# Designing a Minibinder Against a Bacterial ArsR-Type Protein

A lone tyrosine is the only aromatic residue in this binding site, where helices, strands and loops meet. It belongs to our target, a bacterial HTH arsR-type domain-containing protein.

Target sequence: MGAQLVKDKDSILQRYARVLKVLGNPLRLKIVTALMEKRCRVGKLTDCVNEKLPIISQQIAILRKEGLIEGDRDKNSIKYRIKDRFTKNLIQFVLKELNKENDY

The starting binder has 72 residues: EMTIDEAFELYDLLVEEYEDGDFSDDEDKKEDKNETLDDLRKVAKVLKDYPDDEEAKKLKKELEKLIKKLEK

The two are predicted to dock like this:
């Protein structure tokens, strides 16, 4: 959440709109959903996302700068998690809807 | 081109790919290994421009070790 001192609904909606704008990029949405899926490890992101690693790193840097995800470096390993509760619920909903599309 | 923050992110992802990767003598894996080497060299080039950044200094040492391992 960062240092949020905002208490009114308009400021909260502006935050939500920003999250939606950032996730409104197909590659960024694909990356965030892949990071949430346990079958897609970080070391296999190029396969999961079907994109070159330098391009993926650019989008992850954007996602981190915008406060949607955070990374925890533990020695030579990194783990990503969704930092924002709104984003987490949104991506969980996207994954649930994707599963429905694949059940036919 | 690549910012230092993007270079740090790329390095973290390359280390994860190396840890999960199988860089055997398999012909299909040789191209992946070369791509990894090329990406590591891109990171090294960016880090060269930030000689006073402490994290860049640490990563440069680890980067050199990883490049050496992959070059055999």

Every structure here is a computed model, and every outcome is a prediction rather than a measurement. Each step mutates the best design so far and is compared with it.

## Step 1: Position 9

Problem: What does threonine in place of Glu9 do in the binder's first helix?

Solution: It is predicted to boost binding, so it stays. Glu9 packs on the target's Ser57, Ile60 and Tyr80, hydrogen bonds to Tyr80 and forms a salt bridge with Arg64. Threonine loses Tyr80, keeps the other packing and hydrogen bonds to Arg64. A compact, uncharged side chain may sit more comfortably beside Ile60.

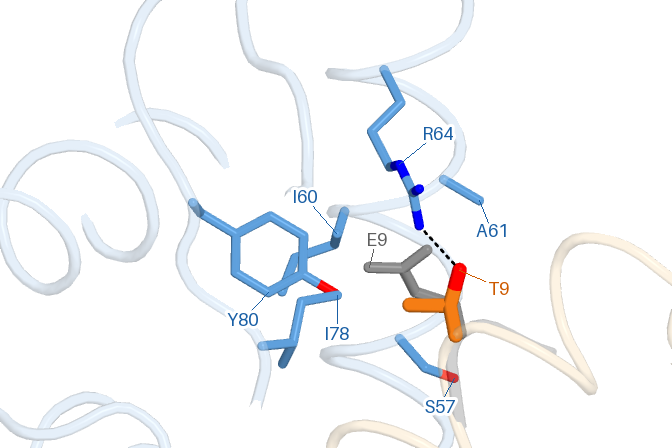
Threonine (orange) in place of Glu9 (gray), with target residues in blue, including Ser57, Ile60, Arg64 and Tyr80. Here and below, any dashes link polar atoms that lie close in one sampled model; the description keeps to bonds found in a majority of the models.

## Step 2: Position 21

Problem: How does isoleucine in place of Gly21, in a binder loop, fare?

Solution: Predicted binding is far weaker, and we keep glycine. Gly21 has no stable target contact, and the mutant cannot be placed reliably. Glycine permits backbone angles that isoleucine resists, which may matter in this loop.

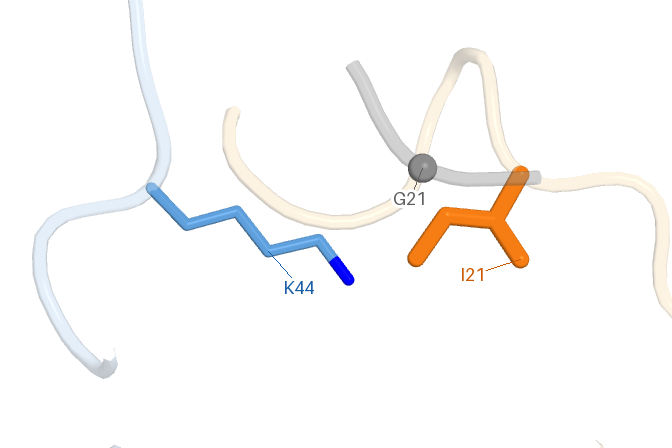
Isoleucine in place of Gly21, with the target's Lys44.

## Step 3: Position 21

Problem: What about tyrosine in place of Gly21?

Solution: This is computed to be strongly unfavorable, and glycine remains. Again the binding arrangement is uncertain. Such different side chains giving the same result suggests a need for flexibility or little bulk.

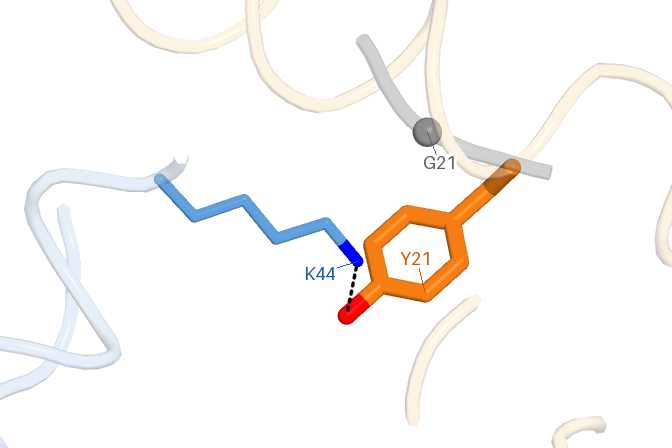
Tyrosine in place of Gly21, with the target's Lys44.

## Step 4: Positions 12 and 35

Problem: What happens with tryptophan in place of Asp12 (first helix) and serine in place of Glu35 (second helix)?

Solution: The pair is predicted to diminish binding sharply and is dropped. Tryptophan packs on the target's Arg73 and Ile78 but cannot replace aspartate's salt bridge with Arg73. Serine loses Glu35's packing and salt bridge with the target's Lys52. Either lost charge pair could contribute.

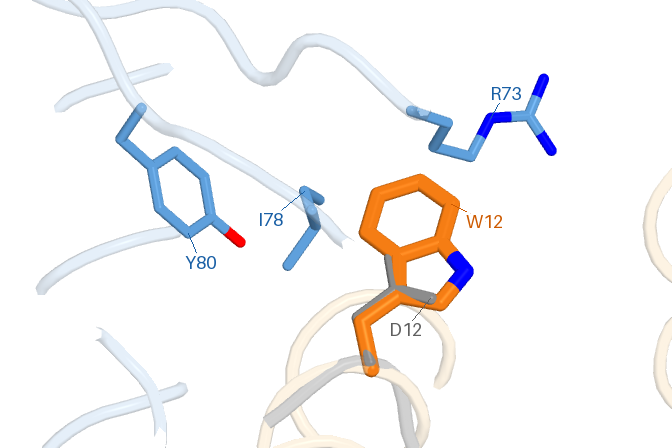
Tryptophan in place of Asp12, with the target's Arg73, Ile78 and Tyr80.

## Step 5: Positions 10 and 21

Problem: How do phenylalanine in place of Leu10 (first helix) and alanine in place of Gly21 fare?

Solution: They are expected to hurt, so neither stays. Phenylalanine keeps leucine's target partners, Leu53, Pro54 and Ser57, while alanine makes no lasting contact. The binder's Glu6, Glu35 and Asp39 lose interactions, perhaps because the ring or a stiffer loop shifts the helices.

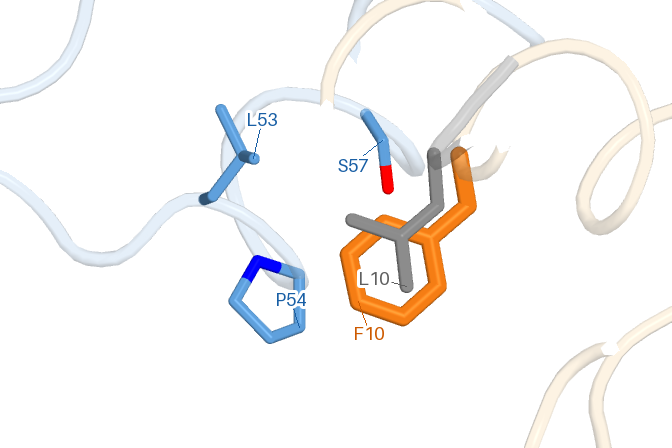
Phenylalanine in place of Leu10, with the target's Leu53, Pro54 and Ser57.

## Step 6: Positions 19 and 35

Problem: What comes of tyrosine in place of both Glu19 (first helix) and Glu35?

Solution: Predicted binding is weaker, and both are discarded. Tyr19 packs on the target's Asn76, which glutamate only grazes. Tyr35 trades the Lys52 salt bridge for packing on the target's Leu53. The added packing may not repay the lost charge pair.

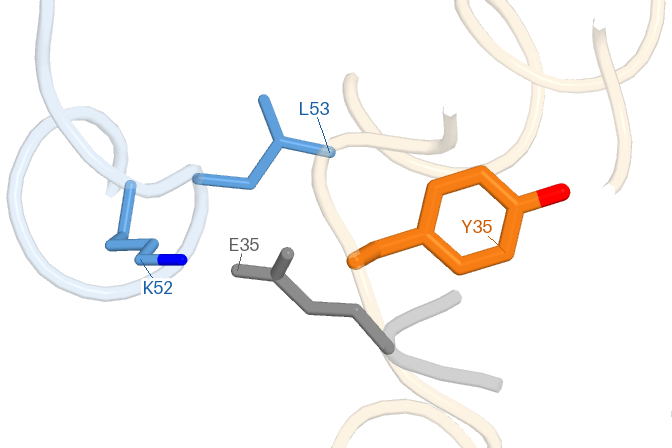
Tyrosine in place of Glu35, with the target's Lys52 and Leu53.

## Step 7: Positions 17 and 19

Problem: What do glutamine in place of Glu17 and asparagine in place of Glu19 do in the first helix?

Solution: The combination is computed to be favorable and carries forward. Gln17 loses glutamate's hydrogen bond to the target's Thr46 and only brushes it, Gly43 and Leu53. Asn19 gains a hydrogen bond to the backbone of the target's Asn76. Neutral amides may suit these uncharged partners, though their separate effects are unknown.

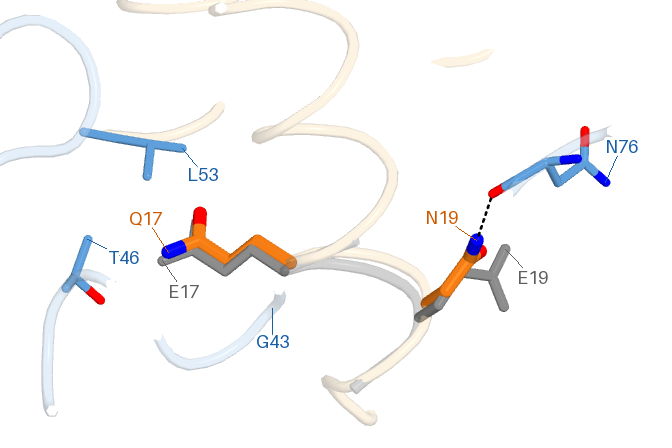
Glutamine and asparagine in place of Glu17 and Glu19, with the target's Gly43, Thr46, Leu53 and Asn76.

## Step 8: Position 16

Problem: How does aspartate in place of Glu16, in the first helix, fare?

Solution: It is predicted to diminish binding, so glutamate stays. Glu16 packs on the target's Val42, Ser77 and Ile78, hydrogen bonding to Ser77 and the Ile78 backbone. Aspartate loses the Ile78 packing and swaps the Ser77 bond for one to Gly43's backbone. The shorter side chain may position its charge less well.

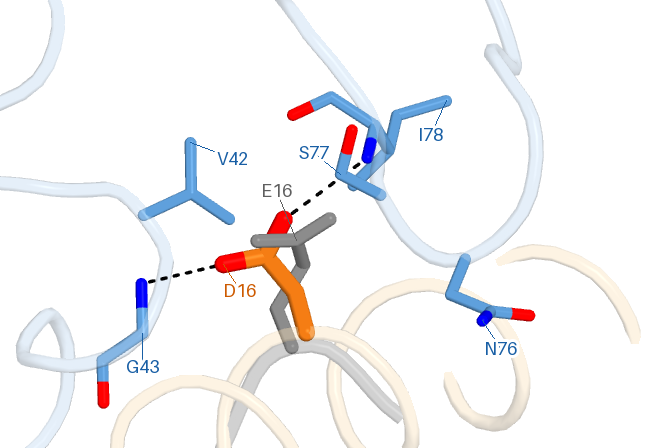
Aspartate in place of Glu16, with the target's Val42, Gly43, Ser77 and Ile78.

## Step 9: Positions 5 and 16

Problem: What about proline in place of Asp5 (first helix) and threonine in place of Glu16?

Solution: Together they are expected to hurt and are set aside. Threonine loses packing on the target's Ile78 and the hydrogen bond to Ser77. Proline, like aspartate, just skims the target's Ala61, but could disturb the helix. Either might be responsible.

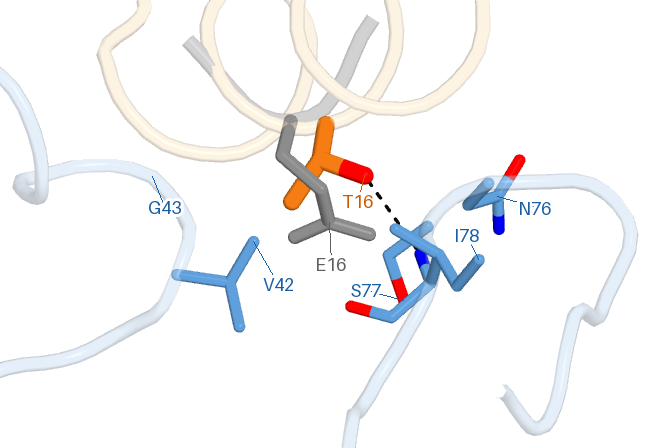
Threonine in place of Glu16, with the target's Val42, Ser77 and Ile78.

## Step 10: Positions 6 and 9

Problem: What follows from alanine in place of Glu6 and isoleucine in place of Thr9, both in the first helix?

Solution: Predicted binding is stronger, and both carry forward. Ala6 keeps the packing on the target's Gln58 and adds a backbone hydrogen bond to Ser57. Ile9 extends threonine's packing to the target's Ala61, and the binder's Met2 now meets the target's Pro54. The helix may be settling closer.

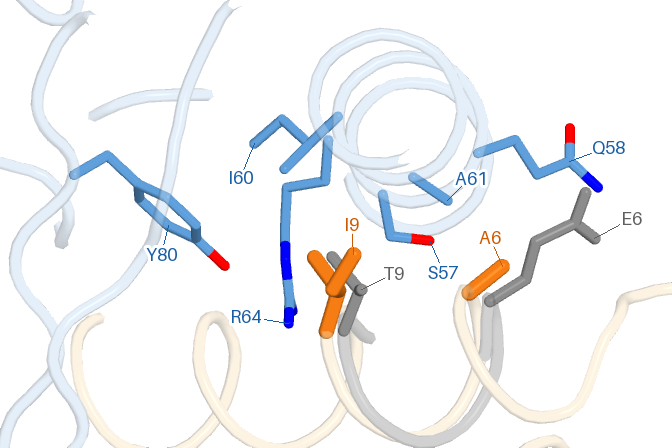
Alanine and isoleucine in place of Glu6 and Thr9, with the target's Ser57, Gln58, Ile60 and Ala61.

## Step 11: Positions 5 and 14

Problem: What does glutamate in place of both Asp5 and Leu14 do in the first helix?

Solution: Predicted binding is essentially unchanged, so neither is adopted. Glu5 loses a faint contact with the target's Ala61, while Glu14 packs on Leu53 as leucine does. Position 14 apparently need not be hydrophobic.

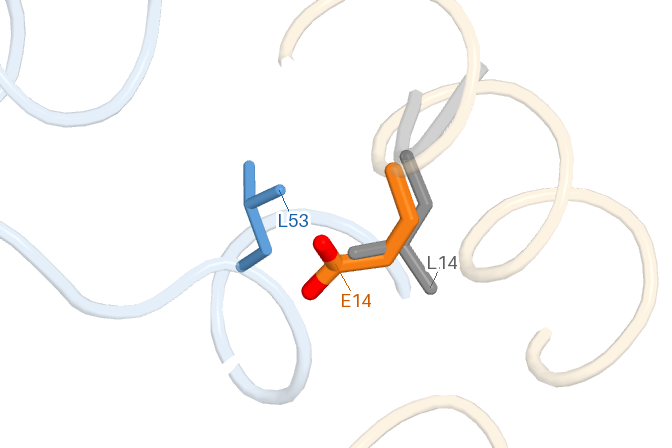
Glutamate in place of Leu14, with the target's Leu53.

## Step 12: Position 9

Problem: How does threonine in place of Ile9 fare?

Solution: The mutation is computed to be about neutral, and isoleucine stays. Threonine keeps the target's Ser57 and Ile60 but loses Ala61. That contact seems dispensable, pointing to Ala6 as the likelier source of step 10's gain.

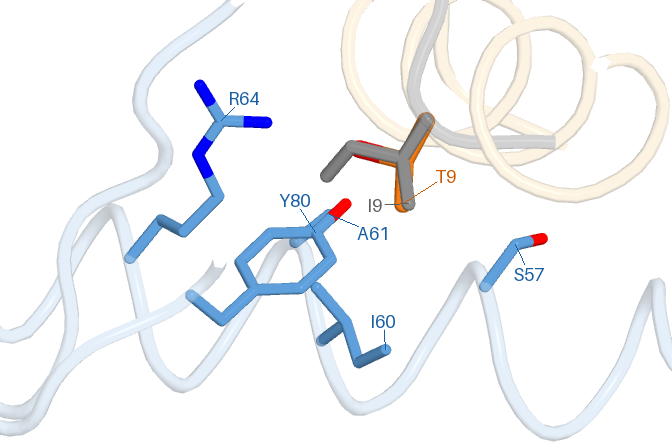
Threonine in place of Ile9, with the target's Ser57, Ile60 and Ala61.

## Step 13: Positions 12 and 13

Problem: What happens in the first helix with tyrosine in place of Asp12 and isoleucine in place of Leu13?

Solution: They are expected to hurt badly and are dropped. Tyrosine replaces the salt bridge to the target's Arg73 with a hydrogen bond and packing. Ile13 keeps the target's Leu53 but leaves Ser57 and Ile60 for Val42, while the binder's Glu16 loses packing. Lost charge and altered branching are both plausible causes.

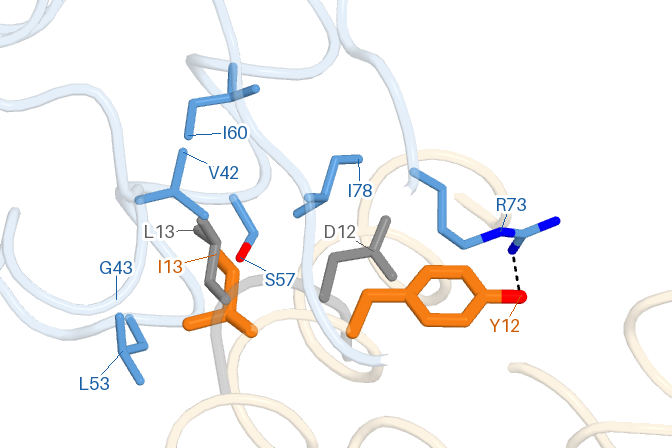
Tyrosine and isoleucine in place of Asp12 and Leu13, with the target's Val42, Leu53, Ile60 and Arg73.

## Step 14: Positions 10 and 14

Problem: What about phenylalanine in place of both Leu10 and Leu14?

Solution: This is computed to be unfavorable, so the leucines remain. Both rings keep contact with the target's Leu53, but the binder's Leu13 loses the target's Ser57 and Ile60. The extra bulk may prop the helix away.

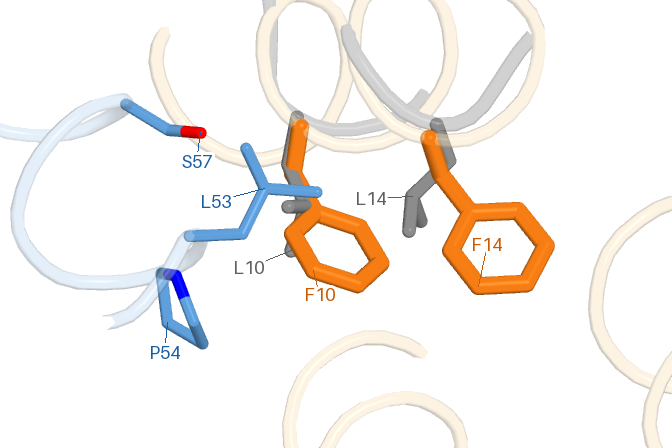
Phenylalanine in place of Leu10 and Leu14, with the target's Leu53, Pro54 and Ser57.

## Step 15: Positions 14 and 39

Problem: How do alanine in place of Leu14 and asparagine in place of Asp39 (second helix) fare?

Solution: They are expected to help, and both stay. Alanine largely withdraws from the target's Leu53, while asparagine keeps aspartate's packing on Pro54. The binder's Gln17 and Lys42 gain packing on those target residues, respectively. Less bulk or less charge may suit this nonpolar patch.

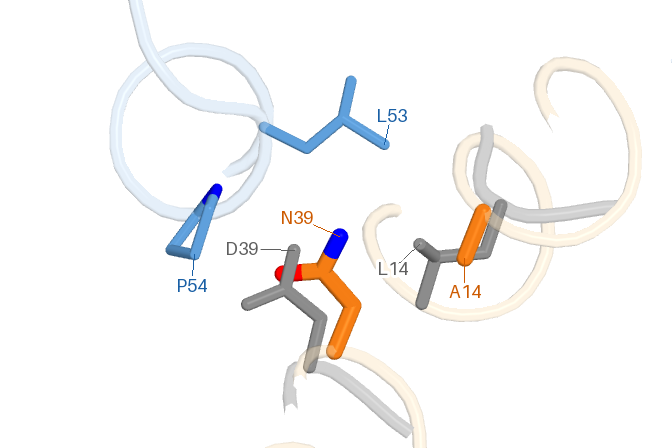
Alanine and asparagine in place of Leu14 and Asp39, with the target's Leu53 and Pro54.

## Step 16: Positions 10 and 14

Problem: What do methionine in place of Leu10 and leucine in place of Ala14 do?

Solution: Predicted binding is weaker, and neither is kept. Met10 adds packing on the target's Ser57, and Leu14 regains Leu53. However, the binder's Ala6 and Leu13 lose their Ser57 interactions, suggesting crowding.

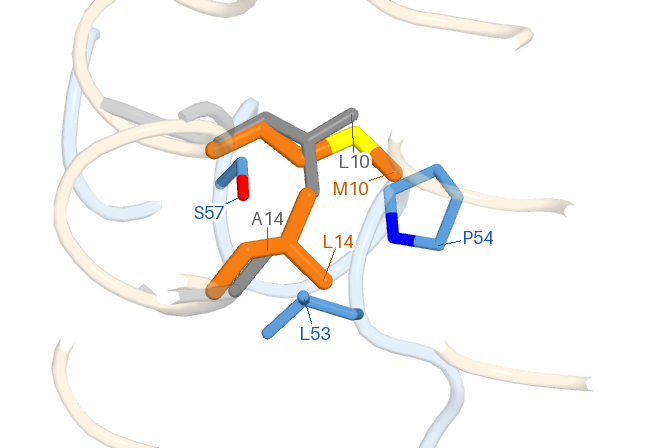
Methionine and leucine in place of Leu10 and Ala14, with the target's Leu53, Pro54 and Ser57.

## Step 17: Positions 16 and 62

Problem: What comes of valine in place of Glu16 and lysine in place of Glu62 (third helix)?

Solution: Predicted binding hardly moves, and the pair is not adopted. Valine packs on the target's Val42 and Ser77 but loses Ile78 and glutamate's hydrogen bonds. Position 62 has no stable target contact either way. The contacts don't explain this tolerance.

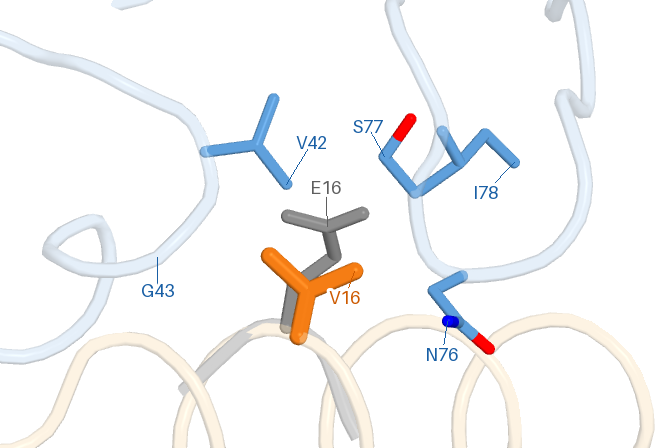
Valine in place of Glu16, with the target's Val42, Ser77 and Ile78.

## What this target wants

The best design overall comes from step 15: EMTIDAAFILYDLAVEQYNDGDFSDDEDKKEDKNETLDNLRKVAKVLKDYPDDEEAKKLKKELEKLIKKLEK

It carries Ala6, Ile9, Ala14, Gln17, Asn19 and Asn39. Its predicted binding is far stronger than the starting binder's, and its interface is modelled with confidence.

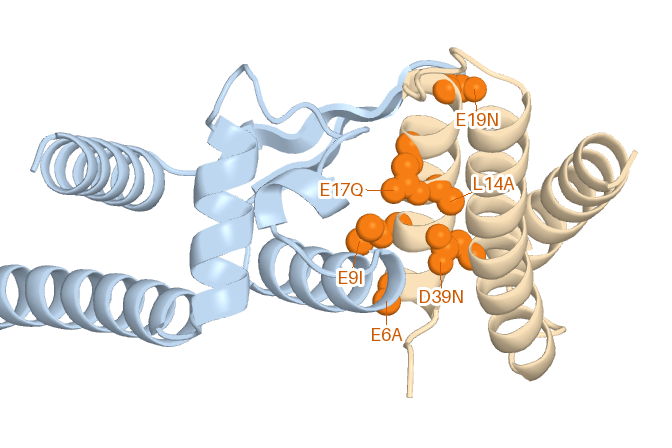
The final complex, target pale blue and binder pale orange, with side chains that differ from the start as orange spheres.

The predictions favor an interface carried by the binder's first helix. Alanine at 6, isoleucine or threonine at 9, and leucines at 10 and 13 cover the target's helical surface from Leu53 to Ala61. Alanine at 14 and neutral amides at 17, 19 and 39 are favored in the pairs tested. In the final model, Gln17 hydrogen bonds to the target's Thr46.

Acidic binder residues complete the interface: Asp12 pairs with the target's Arg73, and Asp20 with its Arg41 and Lys44. At 16, the predictions favor glutamate over aspartate, though valine is tolerated alongside Lys62.

The clearest thing to avoid is a bulky replacement for the binder's Gly21. Aromatics at 10, 12, 14, 19 or 35, methionine at 10 and isoleucine at 13 are also predicted to be unfavorable, although each is tested only alongside another mutation.